Researcher: The target is a bacterial thioredoxin-like fold domain-containing protein.

Target sequence: MQPWLHHGFLNLSEDLSEAHAQGKRLMIIWEQRGCPYCKRLHDVNLRLPRVVDTIKNDFMVVQLNLWGDREVTDFDGEVLKEKDLANKWRVMFTPTLQFFPSTLKEMNGQAGGEGEVVRIPGYFKPFHFYFLLRYAATKGYEAEPSFQRWLSGVGNKLDALGVEYDLYADELPENLPPDL

Starting minibinder: NFTKYLYEEFDKQLKEQIREYLKKKNLKGKKDLHEELDEFIKLLKEEIKKADPEDKAFYQRMKSIYEEIKSEI

Predicted structure:
Amino acid sequence: MQPWLHHGFLNLSEDLSEAHAQGKRLMIIWEQRGCPYCKRLHDVNLRLPRVVDTIKNDFMVVQLNLWGDREVTDFDGEVLKEKDLANKWRVMFTPTLQFFPSTLKEMNGQAGGEGEVVRIPGYFKPFHFYFLLRYAATKGYEAEPSFQRWLSGVGNKLDALGVEYDLYADELPENLPPDL
Amino acid sequence: NFTKYLYEEFDKQLKEQIREYLKKKNLKGKKDLHEELDEFIKLLKEEIKKADPEDKAFYQRMKSIYEEIKSEI
């Protein structure tokens, strides 16, 4: 009687539309059982207030299992188990984060591996991870399709403001400007 | 600067994760392991062709890591 109730989280076109209706972007996190880098993500990056606030404010999060058996409907309409969807999208690492355009129109009927706008393929220390989230959230990829050039621009702004940062630290600078 | 960070910190993770992935995929022979790695090498070649110059080095480094692991098998 209620088979459609299960489509709300695992029909990705519907999930993207729901995120958009809430003023948010769809984000997928790929994880797996016993994933040491997933644990590091949760124990370090996801304890940082700037990171958590960015995720809460800007994203609706769908968690998928790299080896999972749940059925997922891709943006092109294909229904696959999680593990087969991971193969289709060439997801090998956990954690992997994927970010999509704001609207289904922008997806243009493409599968998620083709229509994604940003991918974070593995664990990155807080500085890179935070600014990858900002790159996705602010749509920085529209004006600057090179994350490395975009991040160099961020670095120049921080240098000009006298904000010191450590690319290897497990924390973000306390004086990081709020709108970066 | 930022590219140097990626090489120094990410290479170890990438090698560890590729090896764990191949183990969990339960591939049984050298040929099957090579074919799996070749799929990702092909995708990285396509990413290198598409990438802006500043991003090419990242994909080229990833590709070299897959190739290194393939050569060890």

Modeller: Every structure and every gain, loss or neutral effect described here is a computational estimate, not a measurement.

Researcher: The binder's Leu43, in helix 2, lies against target Arg90. What does Leu43Ile do?

Modeller: It is predicted to be tolerated, with little change, so the starting design remains the running best. Isoleucine still touches Arg90, probably because either isomer offers similar nonpolar surface.

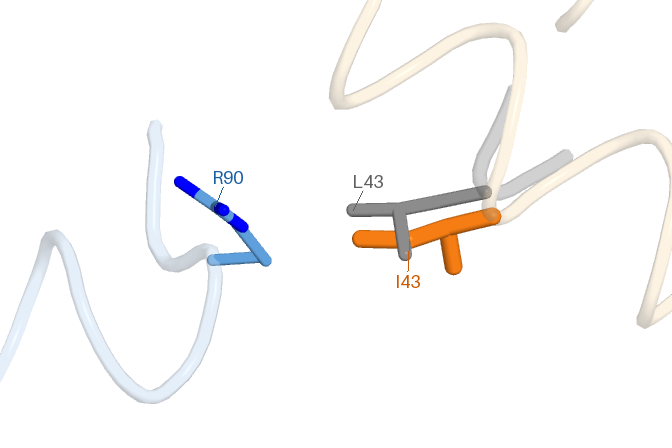
Leu43Ile beside Arg90, with the old side chain gray, the new one orange and target residues blue. Throughout, dashed lines are the polar contacts of just the one model drawn; the text counts only contacts that most of the models share.

Researcher: And Tyr66His? That helix 3 tyrosine rests on target Met92 and Phe93.

Modeller: The calculation strongly disfavors it and finds no reliable binding arrangement. A smaller, more polar ring presumably covers this hydrophobic patch poorly.

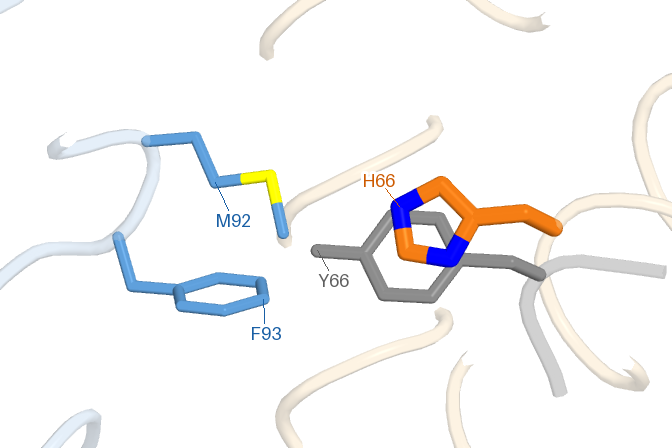
Tyr66His with target Met92 and Phe93.

Researcher: Binder Gln13, in helix 1, touches target Tyr37, Gly122 and Tyr123, and hydrogen-bonds to the Tyr123 backbone. What about Gln13Tyr?

Modeller: Predicted affinity decreases sharply, and the binder's placement becomes uncertain. A bulky ring probably cannot reproduce the amide's fit against the backbone.

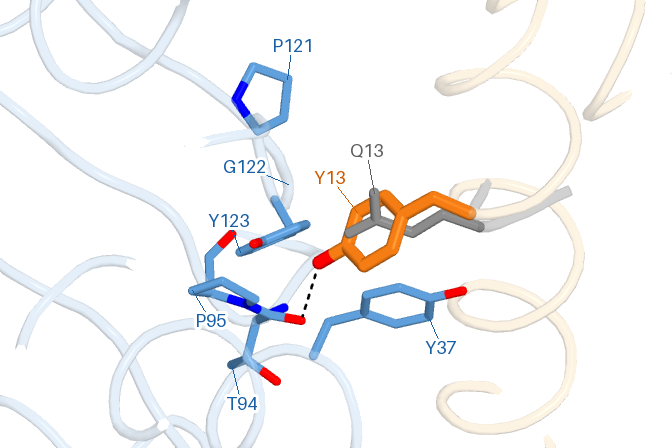
Gln13Tyr near target Tyr37, Gly122 and Tyr123.

Researcher: One turn along, Gln17 contacts target Tyr37 and Phe93 and hydrogen-bonds to the Thr94 backbone. How does Gln17Phe fare?

Modeller: It is predicted to be very damaging, with no trustworthy complex. Despite the aromatic neighbours, the site seems to need a hydrogen-bonding side chain, which phenylalanine lacks.

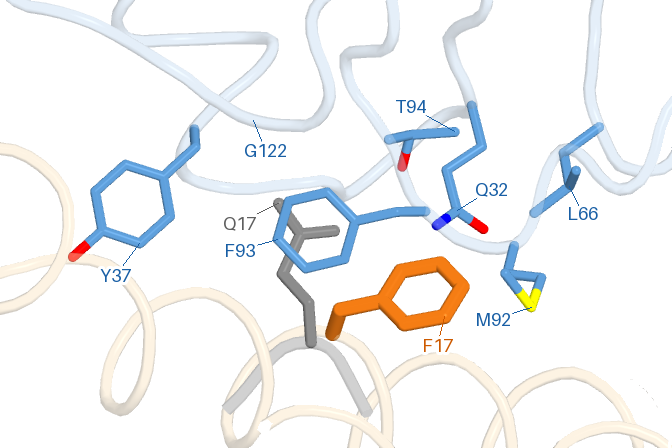
Gln17Phe among target Tyr37, Phe93 and Thr94.

Researcher: What about Asp55Glu/Met62Glu in helix 3? Asp55 hydrogen-bonds to target Ser146, while Met62 only grazes Phe93.

Modeller: The modelled interaction gets weaker. Glu55 touches Ser146 without the hydrogen bond, and Glu62 still just brushes Phe93. The longer acid may overshoot the serine, or a charge near Phe93 may be costly; this variant cannot separate the two.

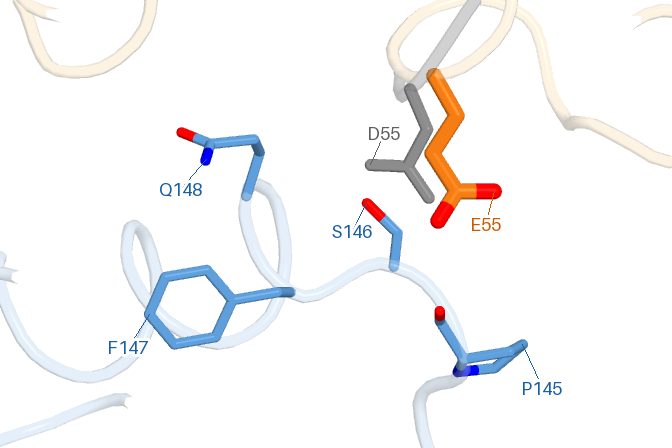
Asp55Glu beside target Ser146.

Researcher: Back at Gln13 and its bond to the target's Tyr123 backbone, what does Gln13His do?

Modeller: It is heavily disfavored by the calculation, leaving the binding mode unresolved. Histidine can hydrogen-bond, so polarity alone seems insufficient. Glutamine's reach and flexibility probably matter too.

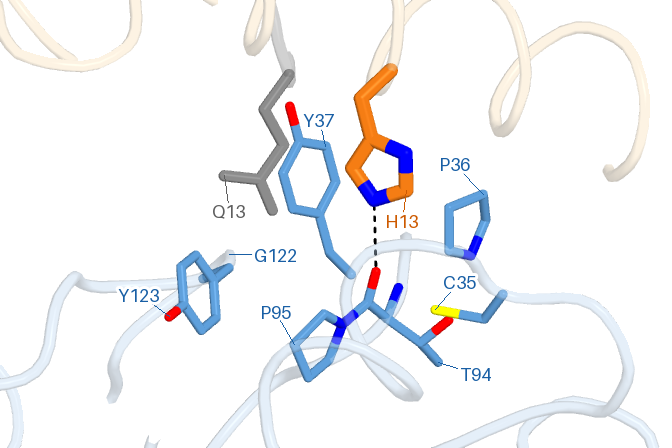
Gln13His near target Tyr37, Gly122 and Tyr123.

Researcher: Take Phe2Asp/Lys24Tyr, at opposite ends of helix 1. Phe2 sits against target Phe127, Leu151, Tyr165 and Leu167; Lys24 hydrogen-bonds to Gln32 and lies on Trp67.

Modeller: Predicted affinity decreases steeply, and no dependable complex emerges. Aspartate would put a charge in a greasy patch, while tyrosine removes the amine available to Gln32. Either could be responsible.

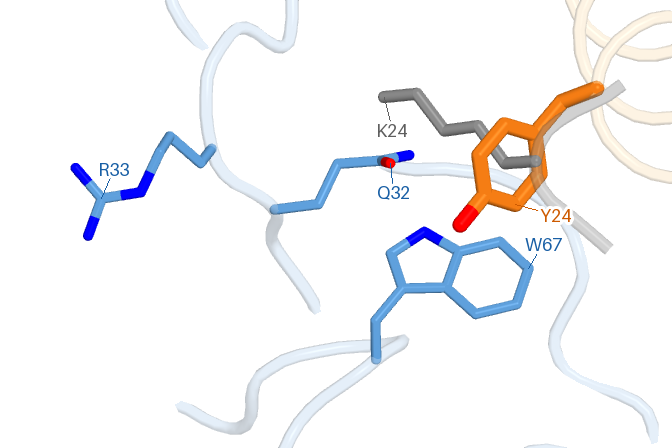
Lys24Tyr overlaid on the earlier design's pose, with target Gln32, Arg33 and Trp67.

Researcher: And Tyr21His/Asp52Asn/Ile69Val? Tyr21, in helix 1, contacts target Trp67 and Met92. Asp52, in a loop, touches Ser146 and forms a salt bridge with Arg149, close to the like-charged Glu144. Ile69, in helix 3, has no lasting target contact.

Modeller: The combination is predicted to be severely damaging, with no clear docking position. A smaller ring against Trp67 and the loss of the charge paired with Arg149 are both plausible causes.

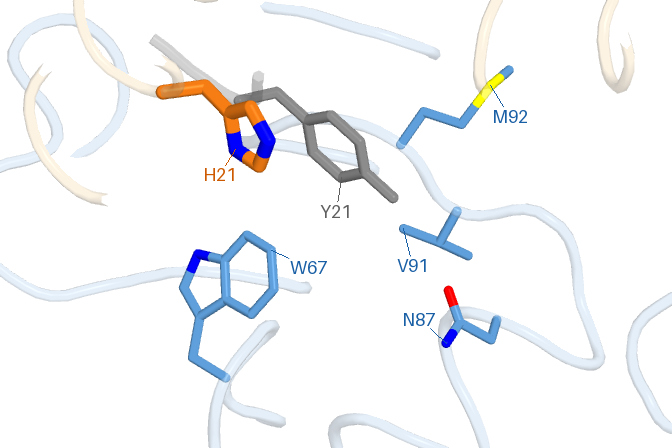
Tyr21His with target Trp67 and Met92.

Researcher: What of Gln13Arg/Asp55Leu, replacing the hydrogen-bond partners of the target's Tyr123 backbone and Ser146?

Modeller: The modelled interaction gets much weaker, and the binder cannot be placed reliably. Arginine may be too large for the glutamine site, and leucine's side chain cannot hydrogen-bond, though neither effect is isolated.

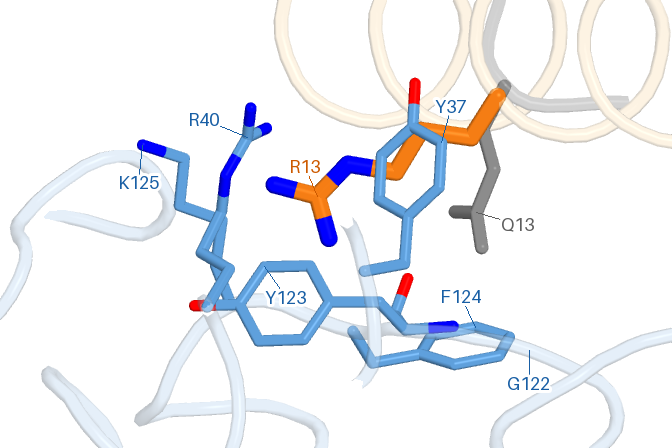
Gln13Arg overlaid on the earlier design's pose, near target Tyr37, Gly122 and Tyr123.

Researcher: How about Phe2Ile/Leu43Ile/Tyr66Phe? The old residues touch the target's Leu151 and Leu167 patch, Arg90, and the Met92 and Phe93 pair, respectively.

Modeller: Predicted affinity increases, making this the running best. Ile2 keeps Leu151 and Leu167, and exchanges Phe127 and Tyr165 for His128. Ile43 and Phe66 retain their predecessors' partners, and binder Thr3 gains a hydrogen bond to target Gln148.

Leu43Ile was neutral alone, so the benefit more likely involves position 2 or 66. Both remain hydrophobic, and phenylalanine, unlike histidine, keeps tyrosine's six-carbon ring.

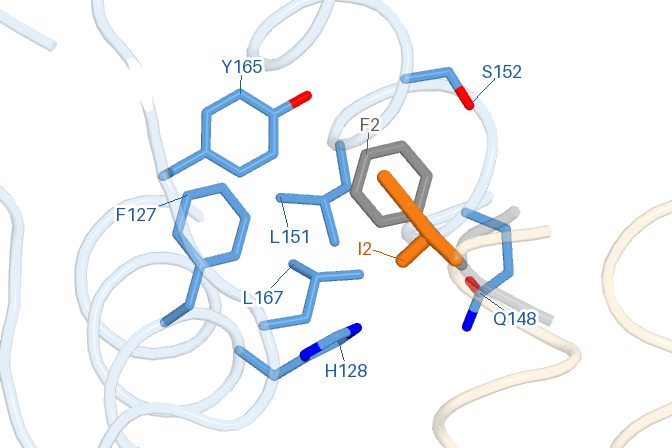
Phe2Ile with target His128, Leu151 and Leu167.

Researcher: On that background, what does Tyr5Val/Leu6Met/Asp52Lys do? In helix 1, Tyr5 contacts target His128, Leu167 and Tyr168 and hydrogen-bonds to the Leu167 backbone, while Leu6 touches Phe124 and His128. Asp52 pairs with Arg149.

Modeller: The calculation disfavors it. Val5 keeps those neighbours but loses the hydrogen bond, Met6 additionally reaches Phe147 and Gln148, and Lys52 has no persistent contact. Losing that bond and the salt bridge may outweigh any extra packing.

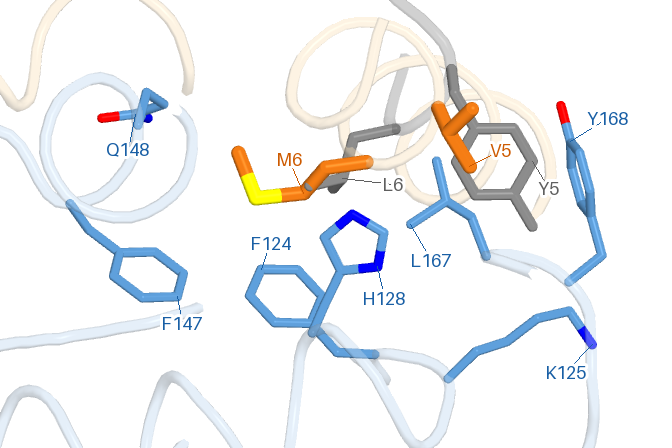
Tyr5Val and Leu6Met near target Phe124, His128, Gln148, Leu167 and Tyr168.

Researcher: And Gln17Asn/Ala57Val? Gln17 meets target Tyr37, Phe93 and the Thr94 backbone; Ala57, in helix 3, has no regular target partner.

Modeller: The modelled interaction gets weaker. Asn17 keeps Phe93 and the backbone hydrogen bond but loses Tyr37, and binder Ile18 slips off Phe93. The shorter amide may fit less well, although Val57, still without a target partner, could disturb the binder itself.

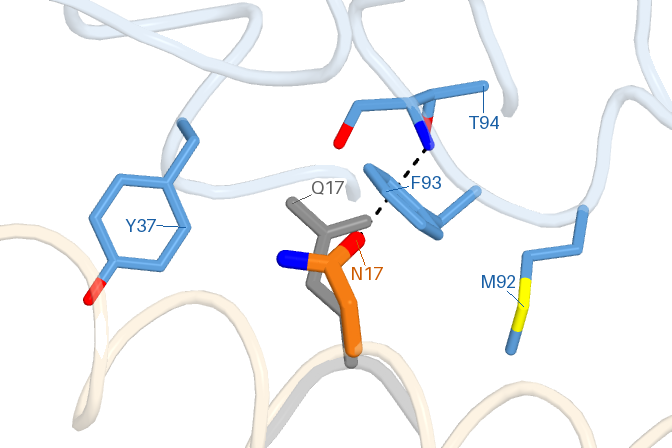
Gln17Asn with target Tyr37, Phe93 and Thr94.

Researcher: What happens with Lys24Ala/Lys25Gln/Asp55Asn? Both lysines lie on target Trp67, with Lys24 hydrogen-bonding to Gln32 and Lys25 to Asn87. Asp55 bonds to Ser146.

Modeller: The calculation strongly disfavors this variant and yields no credible arrangement. Shortening the lysines may uncover Trp67, and neutral asparagine may be a poorer partner for Ser146. Their separate contributions are unknown.

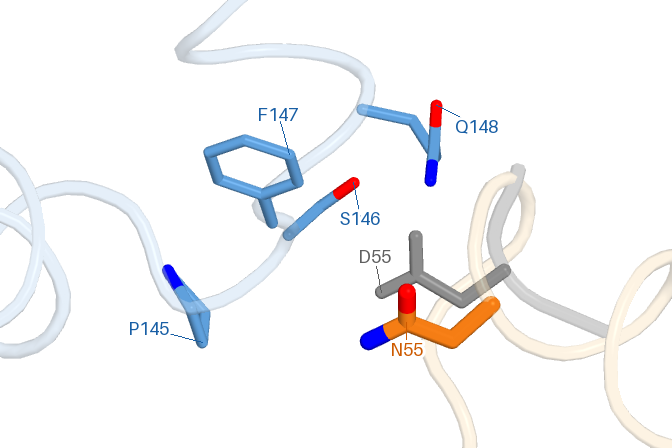
Asp55Asn overlaid on the earlier design's pose, beside target Ser146.

Researcher: What about Tyr21Met alone, where the tyrosine meets target Trp67 and Met92?

Modeller: Predicted affinity decreases dramatically, and the binder's position is unsettled. Hydrophobicity alone seems inadequate. Tyrosine's broad ring probably supplies a fit that methionine cannot, consistent with the earlier histidine variant.

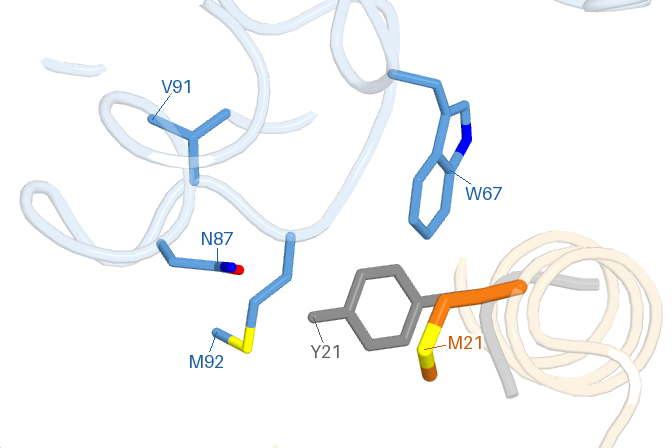
Tyr21Met with target Trp67 and Met92.

Researcher: And Leu14Ala/Ile65Ala? Leu14, in helix 1, touches target Phe93; Ile65, in helix 3, makes no sustained target contact.

Modeller: The pair is predicted to be advantageous and becomes the running best. Ala14 still touches Phe93, and Ala65 remains off the interface. Elsewhere, binder Tyr5 gains target Phe124 and a hydrogen bond to the Lys125 backbone, while binder Phe10 loses Pro121 and Phe124. Smaller side chains may let the helices settle differently, but the contacts do not clearly explain the gain.

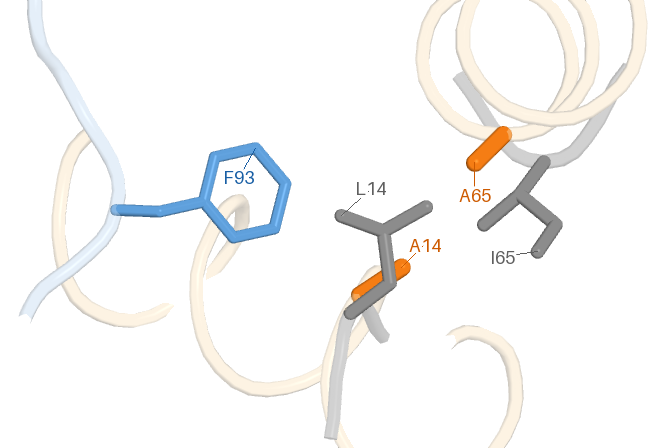
Leu14Ala and Ile65Ala with target Phe93.

Researcher: What does Leu6Met do by itself? Leu6 now touches target Phe124, His128 and Gln148.

Modeller: The modelled interaction gets stronger, so the mutation is kept. Met6 retains His128 and Gln148 but no longer contacts Phe124. With no new partner to explain the gain, a better fit of the flexible, unbranched chain is only an inference. The result also suggests that the earlier Tyr5Val/Leu6Met/Asp52Lys variant suffered from its other mutations, though the background differed.

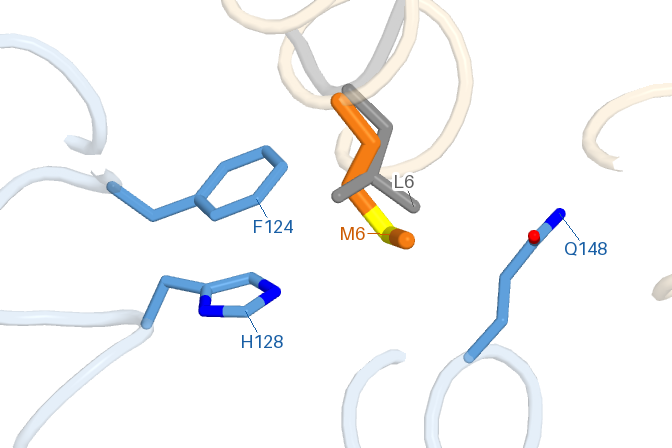
Leu6Met with target Phe124, His128 and Gln148.

Researcher: Which design is best overall?

Modeller: That last variant, carrying Phe2Ile/Leu6Met/Leu14Ala/Leu43Ile/Ile65Ala/Tyr66Phe. The calculation favors it by a wide margin over the start and models its interface with confidence.

Final sequence: NITKYMYEEFDKQAKEQIREYLKKKNLKGKKDLHEELDEFIKILKEEIKKADPEDKAFYQRMKSAFEEIKSEI

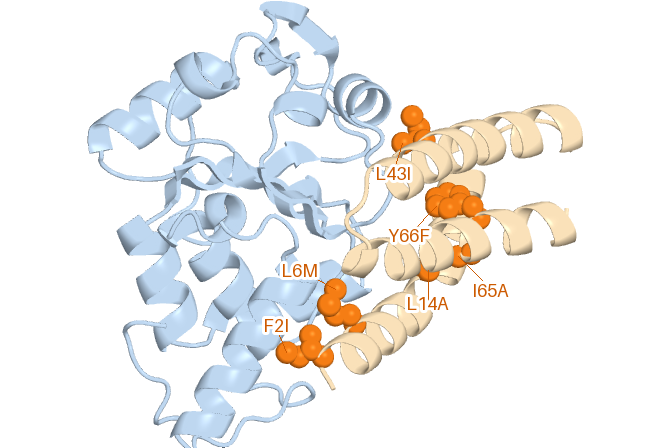
The whole final complex, with the target pale blue, the binder pale orange and side chains that differ from the start as orange spheres.

Researcher: What does this target want from a binder?

Modeller: The predictions favor glutamines at binder positions 13 and 17, hydrogen-bonding to the target backbone at Tyr123 and Thr94. Around them, they favor large aromatic rings: Tyr21 against target Trp67 and Met92, and Phe66 against Met92 and Phe93. Single mutations give the clearest warnings: avoid tyrosine or histidine at 13, phenylalanine at 17, methionine at 21 and histidine at 66.

Near the start of helix 1, the calculation favors methionine at 6 against target His128 and Gln148. A hydrophobic residue at 2 suits Leu151 and Leu167, and either leucine or isoleucine at 43 suits Arg90.

The remaining preferences rest on combined mutations and are less certain. They point to alanines at 14 and 65, tyrosine at 5, lysines at 24 and 25 over target Trp67, and aspartates at 52 and 55 for target Arg149 and Ser146. They also argue against bringing charges onto the hydrophobic patches or giving up those hydrogen bonds and the salt bridge.